Interviewer: A lone tryptophan lies among the helices of this site. What surrounds it?

Designer: A long strip of mostly nonpolar side chains, edged with charges, on a NUDE domain-containing protein from Clonostachys. All structures here are computed, and every statement about binding comes from prediction, not measurement.

Interviewer: The target sequence is: MSSENFDAKWTELSKAMAKLKDQTKECREALDKTESMSDEALEAKITALKSSNEEIKNQMKLLDAEEKNIEEKYRSMVQFKFVQESISDHRDSERMEFGAKITDLGAEMEINNLLIKSLEDSRREKSGGSEAK

The starting design, an 86-residue minibinder that lays two helices along the site, is: SPDKEEIRRKFQEVLDASEKDQDVLESIMEALRKAQEAVESSSDPDSEEEIEELIELIEEVLDILYELRQKFRQQIYDLLKEWQSA

The two are predicted to dock like this:
Amino acid sequence: MSSENFDAKWTELSKAMAKLKDQTKECREALDKTESMSDEALEAKITALKSSNEEIKNQMKLLDAEEKNIEEKYRSMVQFKFVQESISDHRDSERMEFGAKITDLGAEMEINNLLIKSLEDSRREKSGGSEAK
Amino acid sequence: SPDKEEIRRKFQEVLDASEKDQDVLESIMEALRKAQEAVESSSDPDSEEEIEELIELIEEVLDILYELRQKFRQQIYDLLKEWQSA
Repeated sequence: MSSENFDAKWTELSKAMAKLKDQTKECREALDKTESMSDEALEAKITALKSSNEEIKNQMKLLDAEEKNIEEKYRSMVQFKFVQESISDHRDSERMEFGAKITDLGAEMEINNLLIKSLEDSRREKSGGSEAK
Repeated sequence: SPDKEEIRRKFQEVLDASEKDQDVLESIMEALRKAQEAVESSSDPDSEEEIEELIELIEEVLDILYELRQKFRQQIYDLLKEWQSA
């Protein structure tokens, strides 16, 4: 029981740490290595970021479906008038959690979009730089 | 350009700080995992309470990690916007 709860929390912590490590690495690679990367390497990095954004969109879609399912649950429970007042604060709290998760995913996608633009700009600058002299 | 070179230097500082914070948190995570393993291998009648205390510590580390991720993303966002304007 407590051991299973520890494992669940450990998994959450490990995933959250892995995300920070991956984002730090992606930002460093986009910043430090674009001048030396081949066009193929740049394109591969851009494709990976776009794939990450598609996964983020899928996660947002799943959260939207989960939120709608929970709202249907609350709507069903409200049919029993004796519970209406007791569930209102819990419903509001869950709405705030979904909002926070969506905002977090949106922020991640904004960073990815800016990284994509930076890599695309770097590829264009290399073409212009090779024309100099 | 000189402006982009300064922005790149600021990026390096943010990335270095993130890696330093990661190293600290990973050391704490390693210690928590070793403590859990020691508790699990003991015959101590208080082992369930000890595991629950470790779970509370994981939750504190998670709070710190989420704050660090949010700070990191804001710093990177601001620098990328400066980069695109330079």

What does Glu48Leu do?

Designer: The binder's Glu48, on its second helix, hydrogen-bonds to the target's Ser2. With leucine, predicted binding is about the same. The new side chain only grazes Ser2, so that peripheral bond seems dispensable.

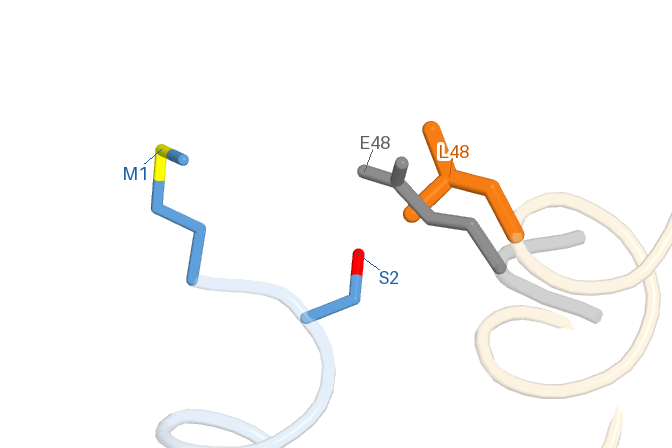
Glu48Leu beside the target's Met1 and Ser2, with the old side chain gray, the new one orange and target residues blue. Throughout, dashed lines are the polar contacts of just the one model drawn; the text follows the consensus of the predictions, so the two can differ.

Interviewer: And Leu65Val + Gln84Asn?

Designer: Leu65 rests on the target's Ala16 and Met17, and Gln84 on its Lys117. The modelled interaction holds steady. Both shorter residues keep those partners, while valine adds the target's Leu13 and asparagine bonds to its Leu114 backbone. The parent stays.

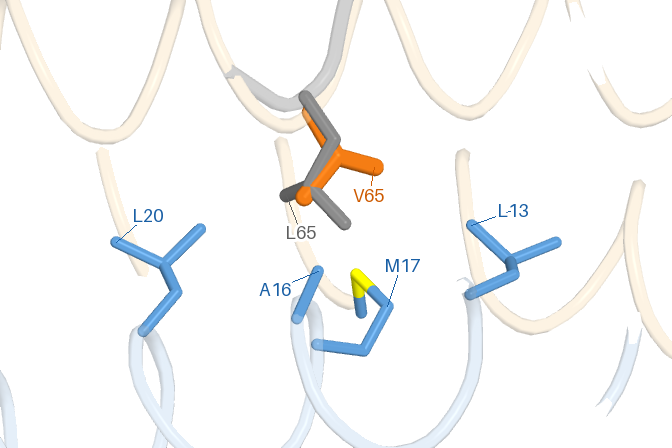
Leu65Val with the target's Leu13, Ala16, Met17 and Leu20.

Interviewer: What about Glu19Ala + Phe72Asn?

Designer: Glu19, on the first helix, forms a salt bridge with the target's Arg28, and Phe72 covers its Leu20, Gln23 and Thr24. The prediction hardly moves. Both replacements nearly lose contact, but the binder's Leu68 now meets that Leu20, perhaps compensating. Neither change is kept.

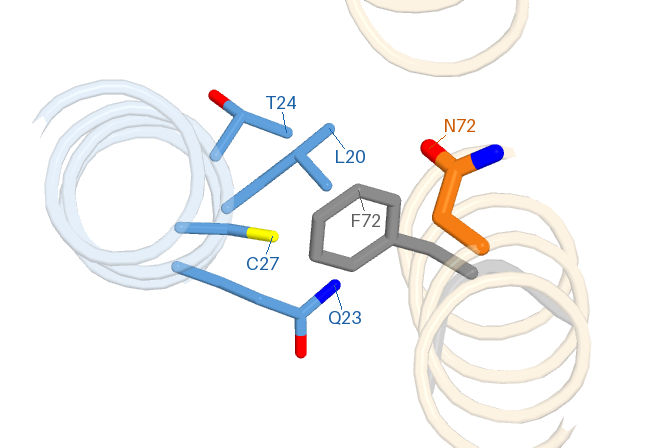
Phe72Asn with the target's Leu20, Gln23, Thr24 and Cys27.

Interviewer: How does Ile58Thr fare?

Designer: Ile58 nestles against the target's Phe6, Lys9, Trp10 and Leu13. This design is predicted to bind much like the parent, which stays. Threonine loses both aromatic rings, so their contact with this position appears optional.

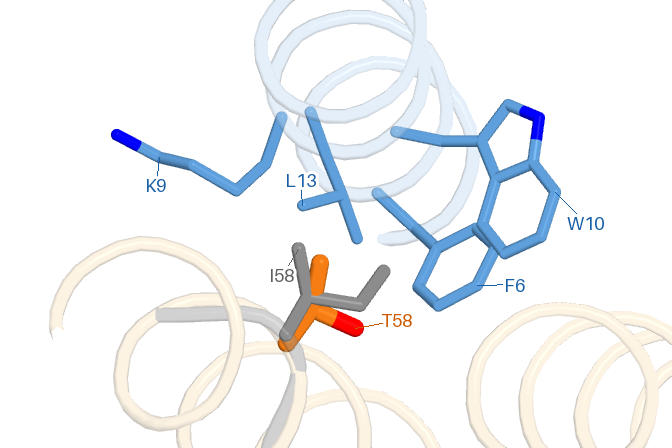
Ile58Thr with the target's Phe6, Lys9, Trp10 and Leu13.

Interviewer: What happens with Glu48Asp + Arg73Gln?

Designer: Glu48 has its bond to the target's Ser2, while Arg73 bonds to the target's Gln23 and pairs with its Asp104 and Glu108. The modelled interaction gets stronger, and this becomes the parent. Aspartate just brushes Ser2. Glutamine gives up the salt bridges but keeps the Gln23 bond and lies against the target's Ile111. A neutral amide may suit this partly nonpolar spot, though the two changes share the credit.

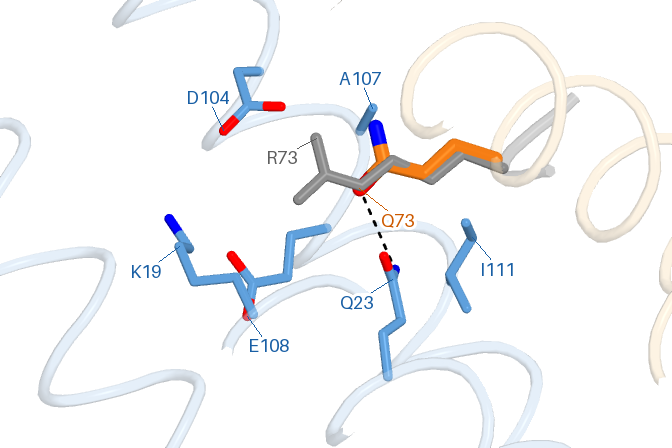
Arg73Gln with the target's Lys19, Gln23, Asp104, Ala107, Glu108 and Ile111.

Interviewer: And Arg69His?

Designer: In this parent, Arg69 lies along the target's Lys19 and Leu20, bonds to its Gln23, and bridges to its Asp104 and Glu108. Histidine is predicted to bind worse, so arginine stays. The packing and hydrogen bond survive, but the salt bridges go and the binder shifts. Reaching those acids probably takes a long, positive side chain, even with a like charge nearby on Lys19.

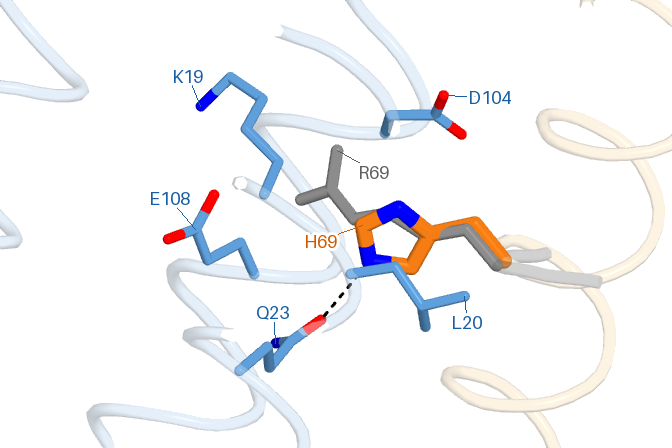
Arg69His with the target's Lys19, Leu20, Gln23, Asp104 and Glu108.

Interviewer: What does Gln36Tyr bring?

Designer: Gln36, on the first helix, leans on the target's Phe6. Predicted binding is essentially unchanged, and so is the parent. Tyrosine keeps that contact and bonds to the target's Ser3, but the binder's Arg33 loses its salt bridge to the target's Asp7, possibly cancelling any gain.

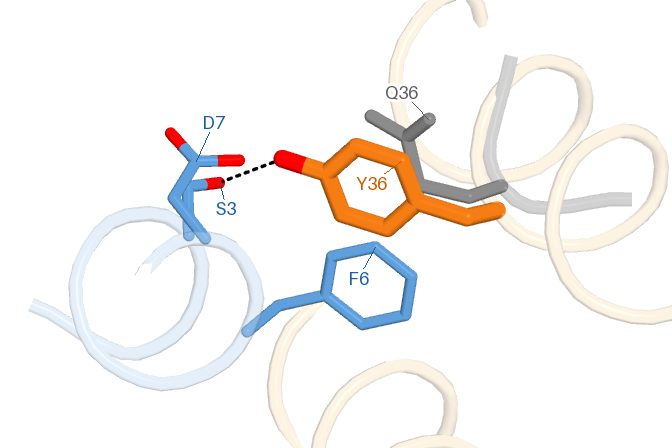
Gln36Tyr with the target's Ser3, Phe6 and Asp7.

Interviewer: And Val24Glu?

Designer: The binder's Val24 has no consistent partner on the target. The modelled interaction stays level, and the change is dropped. Glutamate finds no partner either, which likely explains the indifference.

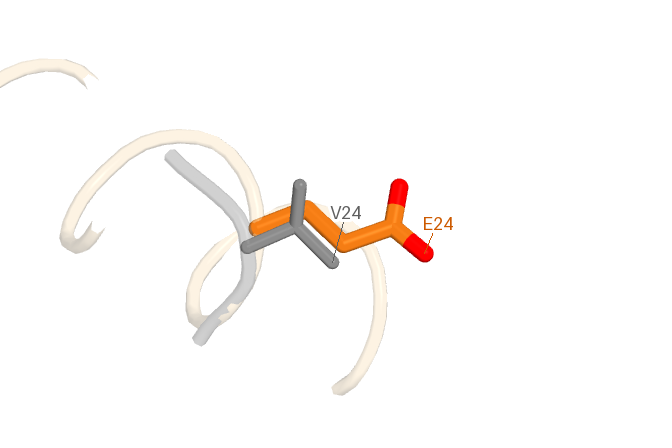
Val24Glu, with no target residue near enough to draw.

Interviewer: What about Arg69Leu + Gln73Arg?

Designer: Arg69 holds the target's Asp104 and Glu108, and Gln73 meets its Gln23 and Ile111. The modelled interaction gets far weaker, so the parent stands. Arg73 reaches Asp104, but Leu69 lands on the target's Leu13, Ala16 and Met17, suggesting the binder has slipped along the site. Losing the charge at 69 fits the histidine result, though either change could contribute.

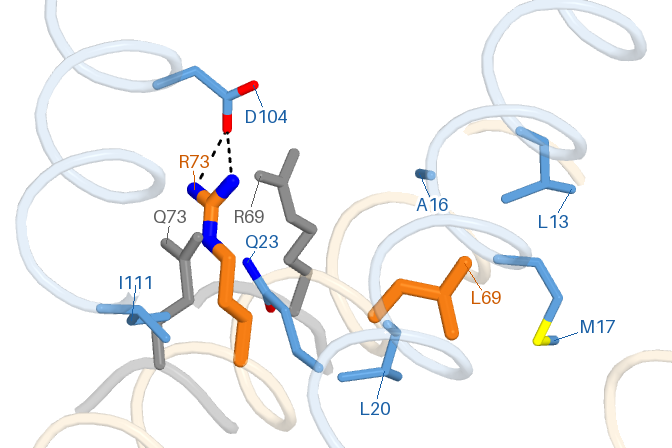
Arg69Leu + Gln73Arg, with the old binder laid onto the new pose, near the target's Leu13, Ala16, Met17, Leu20, Gln23, Asp104 and Ile111.

Interviewer: How does Tyr77Ile do?

Designer: Tyr77, late in the second helix, rests on the target's Glu110 and Leu114. With isoleucine the design is predicted to bind better, and it becomes the parent. Ile77 keeps both neighbours and adds the target's Ala107 and Ile111, while the binder's Gln73 also reaches Ala107. A compact, branched side chain seems to fit this largely nonpolar patch more closely than a ring.

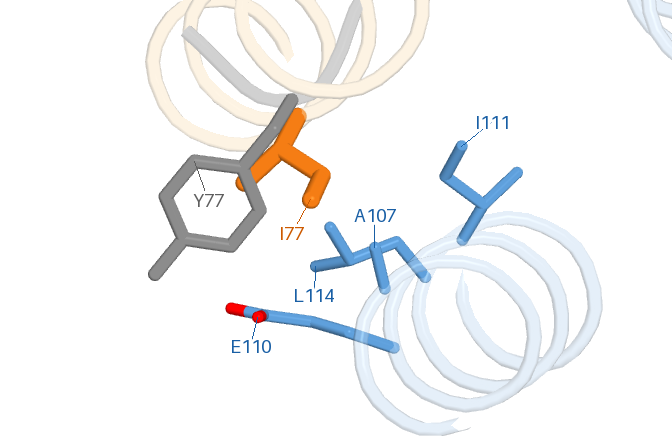
Tyr77Ile with the target's Ala107, Glu110, Ile111 and Leu114.

Interviewer: And Lys81Ala?

Designer: Lys81, a turn further on, pairs with the target's Glu110 and lies across its Leu114. Predicted binding weakens, so lysine is retained. Alanine reaches neither, and the binder's Ile77 also loses Leu114. Lysine probably serves twice, with a charged tip for the acid and a carbon chain for the leucine.

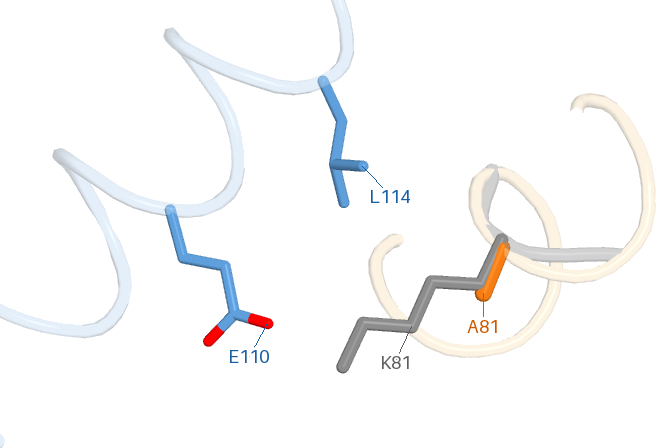
Lys81Ala with the target's Glu110 and Leu114.

Interviewer: What does Gln36Tyr do in this parent?

Designer: Gln36 still sits on the target's Phe6. Again there is no appreciable difference in predicted binding, and the parent stays. Tyrosine bonds to the target's Ser3, but the binder's Glu40 loses its own bond there and Arg33 lets go of the target's Asp7. It looks like an even trade.

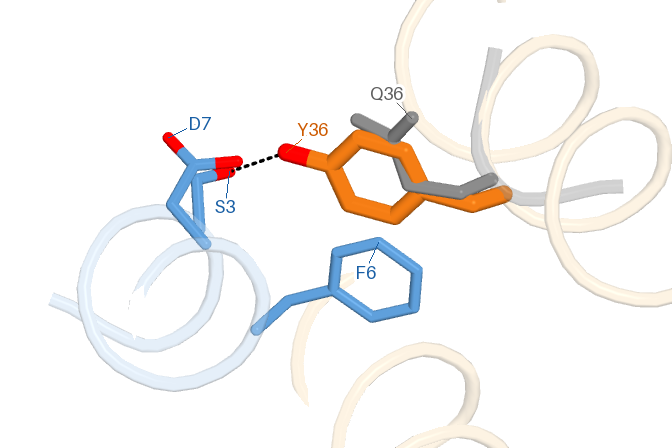
Gln36Tyr with the target's Ser3, Phe6 and Asp7.

Interviewer: And Ile58Thr + Gln84Asn?

Designer: Ile58 touches the target's Phe6, Lys9, Trp10 and Leu13, while Gln84 now bonds to its Leu114 backbone and meets its Lys117. The modelled interaction is comparable, and neither change carries forward. Threonine again loses the rings, while asparagine keeps both contacts and adds the target's Ser118. Both positions seem to tolerate shorter or smaller side chains.

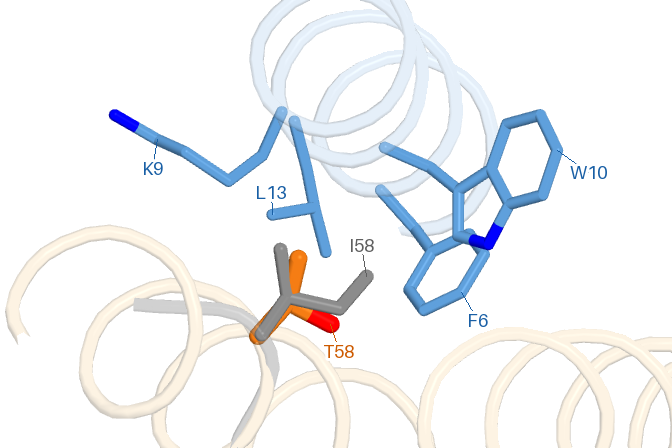
Ile58Thr with the target's Phe6, Lys9, Trp10 and Leu13.

Interviewer: What comes of Phe72Asp + Leu80Val?

Designer: Phe72 covers the target's Leu20, Gln23 and Thr24, and Leu80 its Leu114 and Leu115. This design is predicted to bind far worse and is set aside. Aspartate scarcely makes contact, and valine loses Leu115. Asparagine at 72 was tolerated earlier, so losing the ring alone is an unlikely explanation. A charge beside Leu20, the shorter residue at 80, or both may be responsible.

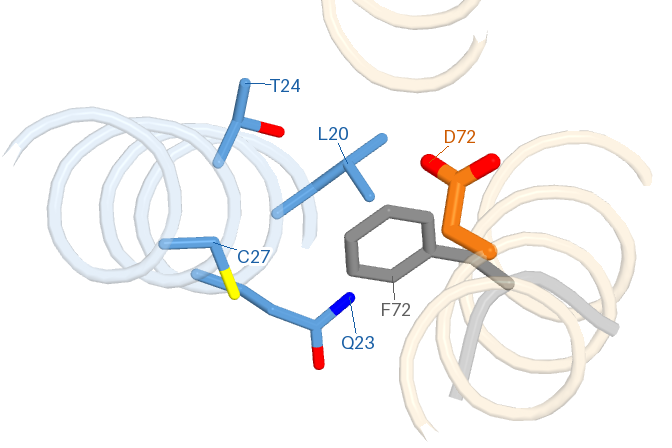
Phe72Asp with the target's Leu20, Gln23, Thr24 and Cys27.

Interviewer: And Gln73Gly?

Designer: Gln73 now hydrogen-bonds to the target's Gln23 and Asp104 and fits against its Ala107 and Ile111. With glycine the modelled interaction gets weaker, so glutamine remains. Only a faint contact with Ile111 is left. The lost bonds and packing probably matter, and glycine also tends to loosen helices.

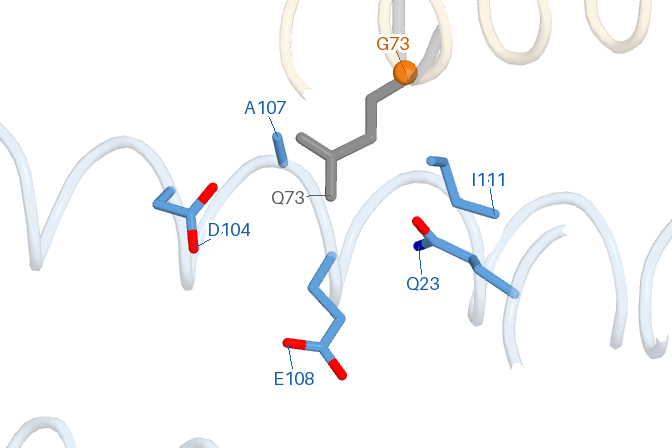
Gln73Gly with the target's Gln23, Asp104, Ala107, Glu108 and Ile111.

Interviewer: What about Gln73Glu?

Designer: It replaces that same amide, bonded to the target's Gln23 and Asp104, with an acid of similar shape. The design is predicted to bind worse. Glutamate keeps the packing and the Gln23 bond, but sets a negative charge beside Asp104 where a hydrogen bond was. Repulsion is the likely cost, and the parent stays.

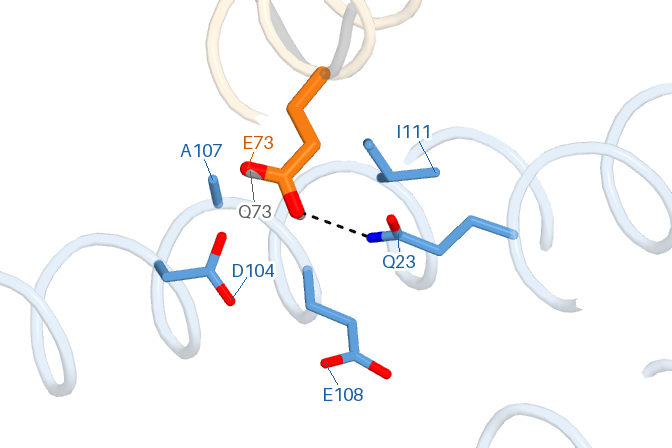
Gln73Glu with the target's Gln23, Asp104, Ala107, Glu108 and Ile111.

Interviewer: Which design is best overall?

Designer: The one carrying Glu48Asp + Arg73Gln + Tyr77Ile. It is predicted to bind far better than the start, with a confidently modelled interface. Its sequence is: SPDKEEIRRKFQEVLDASEKDQDVLESIMEALRKAQEAVESSSDPDSDEEIEELIELIEEVLDILYELRQKFQQQIIDLLKEWQSA

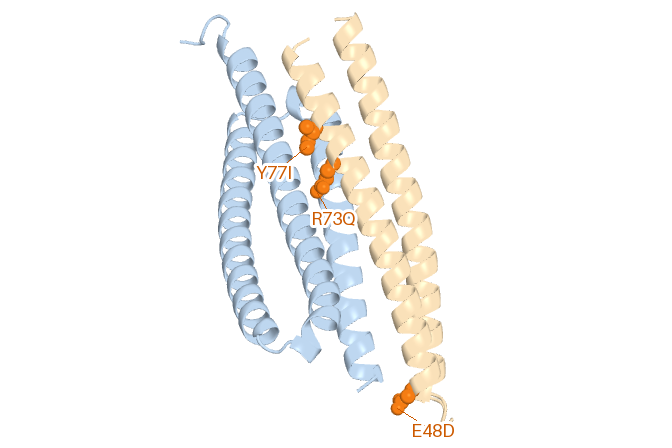
The final complex, with the target pale blue, the binder pale orange and the changed side chains as orange spheres.

Interviewer: So what does this target want from a binder?

Designer: The predictions are most sensitive to the later part of the binder's second helix. They favor a long, positive side chain at 69, reaching the target's Asp104, and a neutral amide at 73, between its Gln23 and Asp104. They also favor a branched nonpolar residue at 77, against the target's Ala107, Ile111 and Leu114, and lysine at 81, for its Glu110.

Along the rest of the strip, the binder's Leu15, Met29 and Leu62 supply nonpolar packing, though no design varies them. Its positions 24, 36, 48, 58, 65 and 84 tolerate the replacements tried. The predictions argue against histidine at 69, glycine or glutamate at 73, alanine at 81, and the pairs Arg69Leu + Gln73Arg and Phe72Asp + Leu80Val.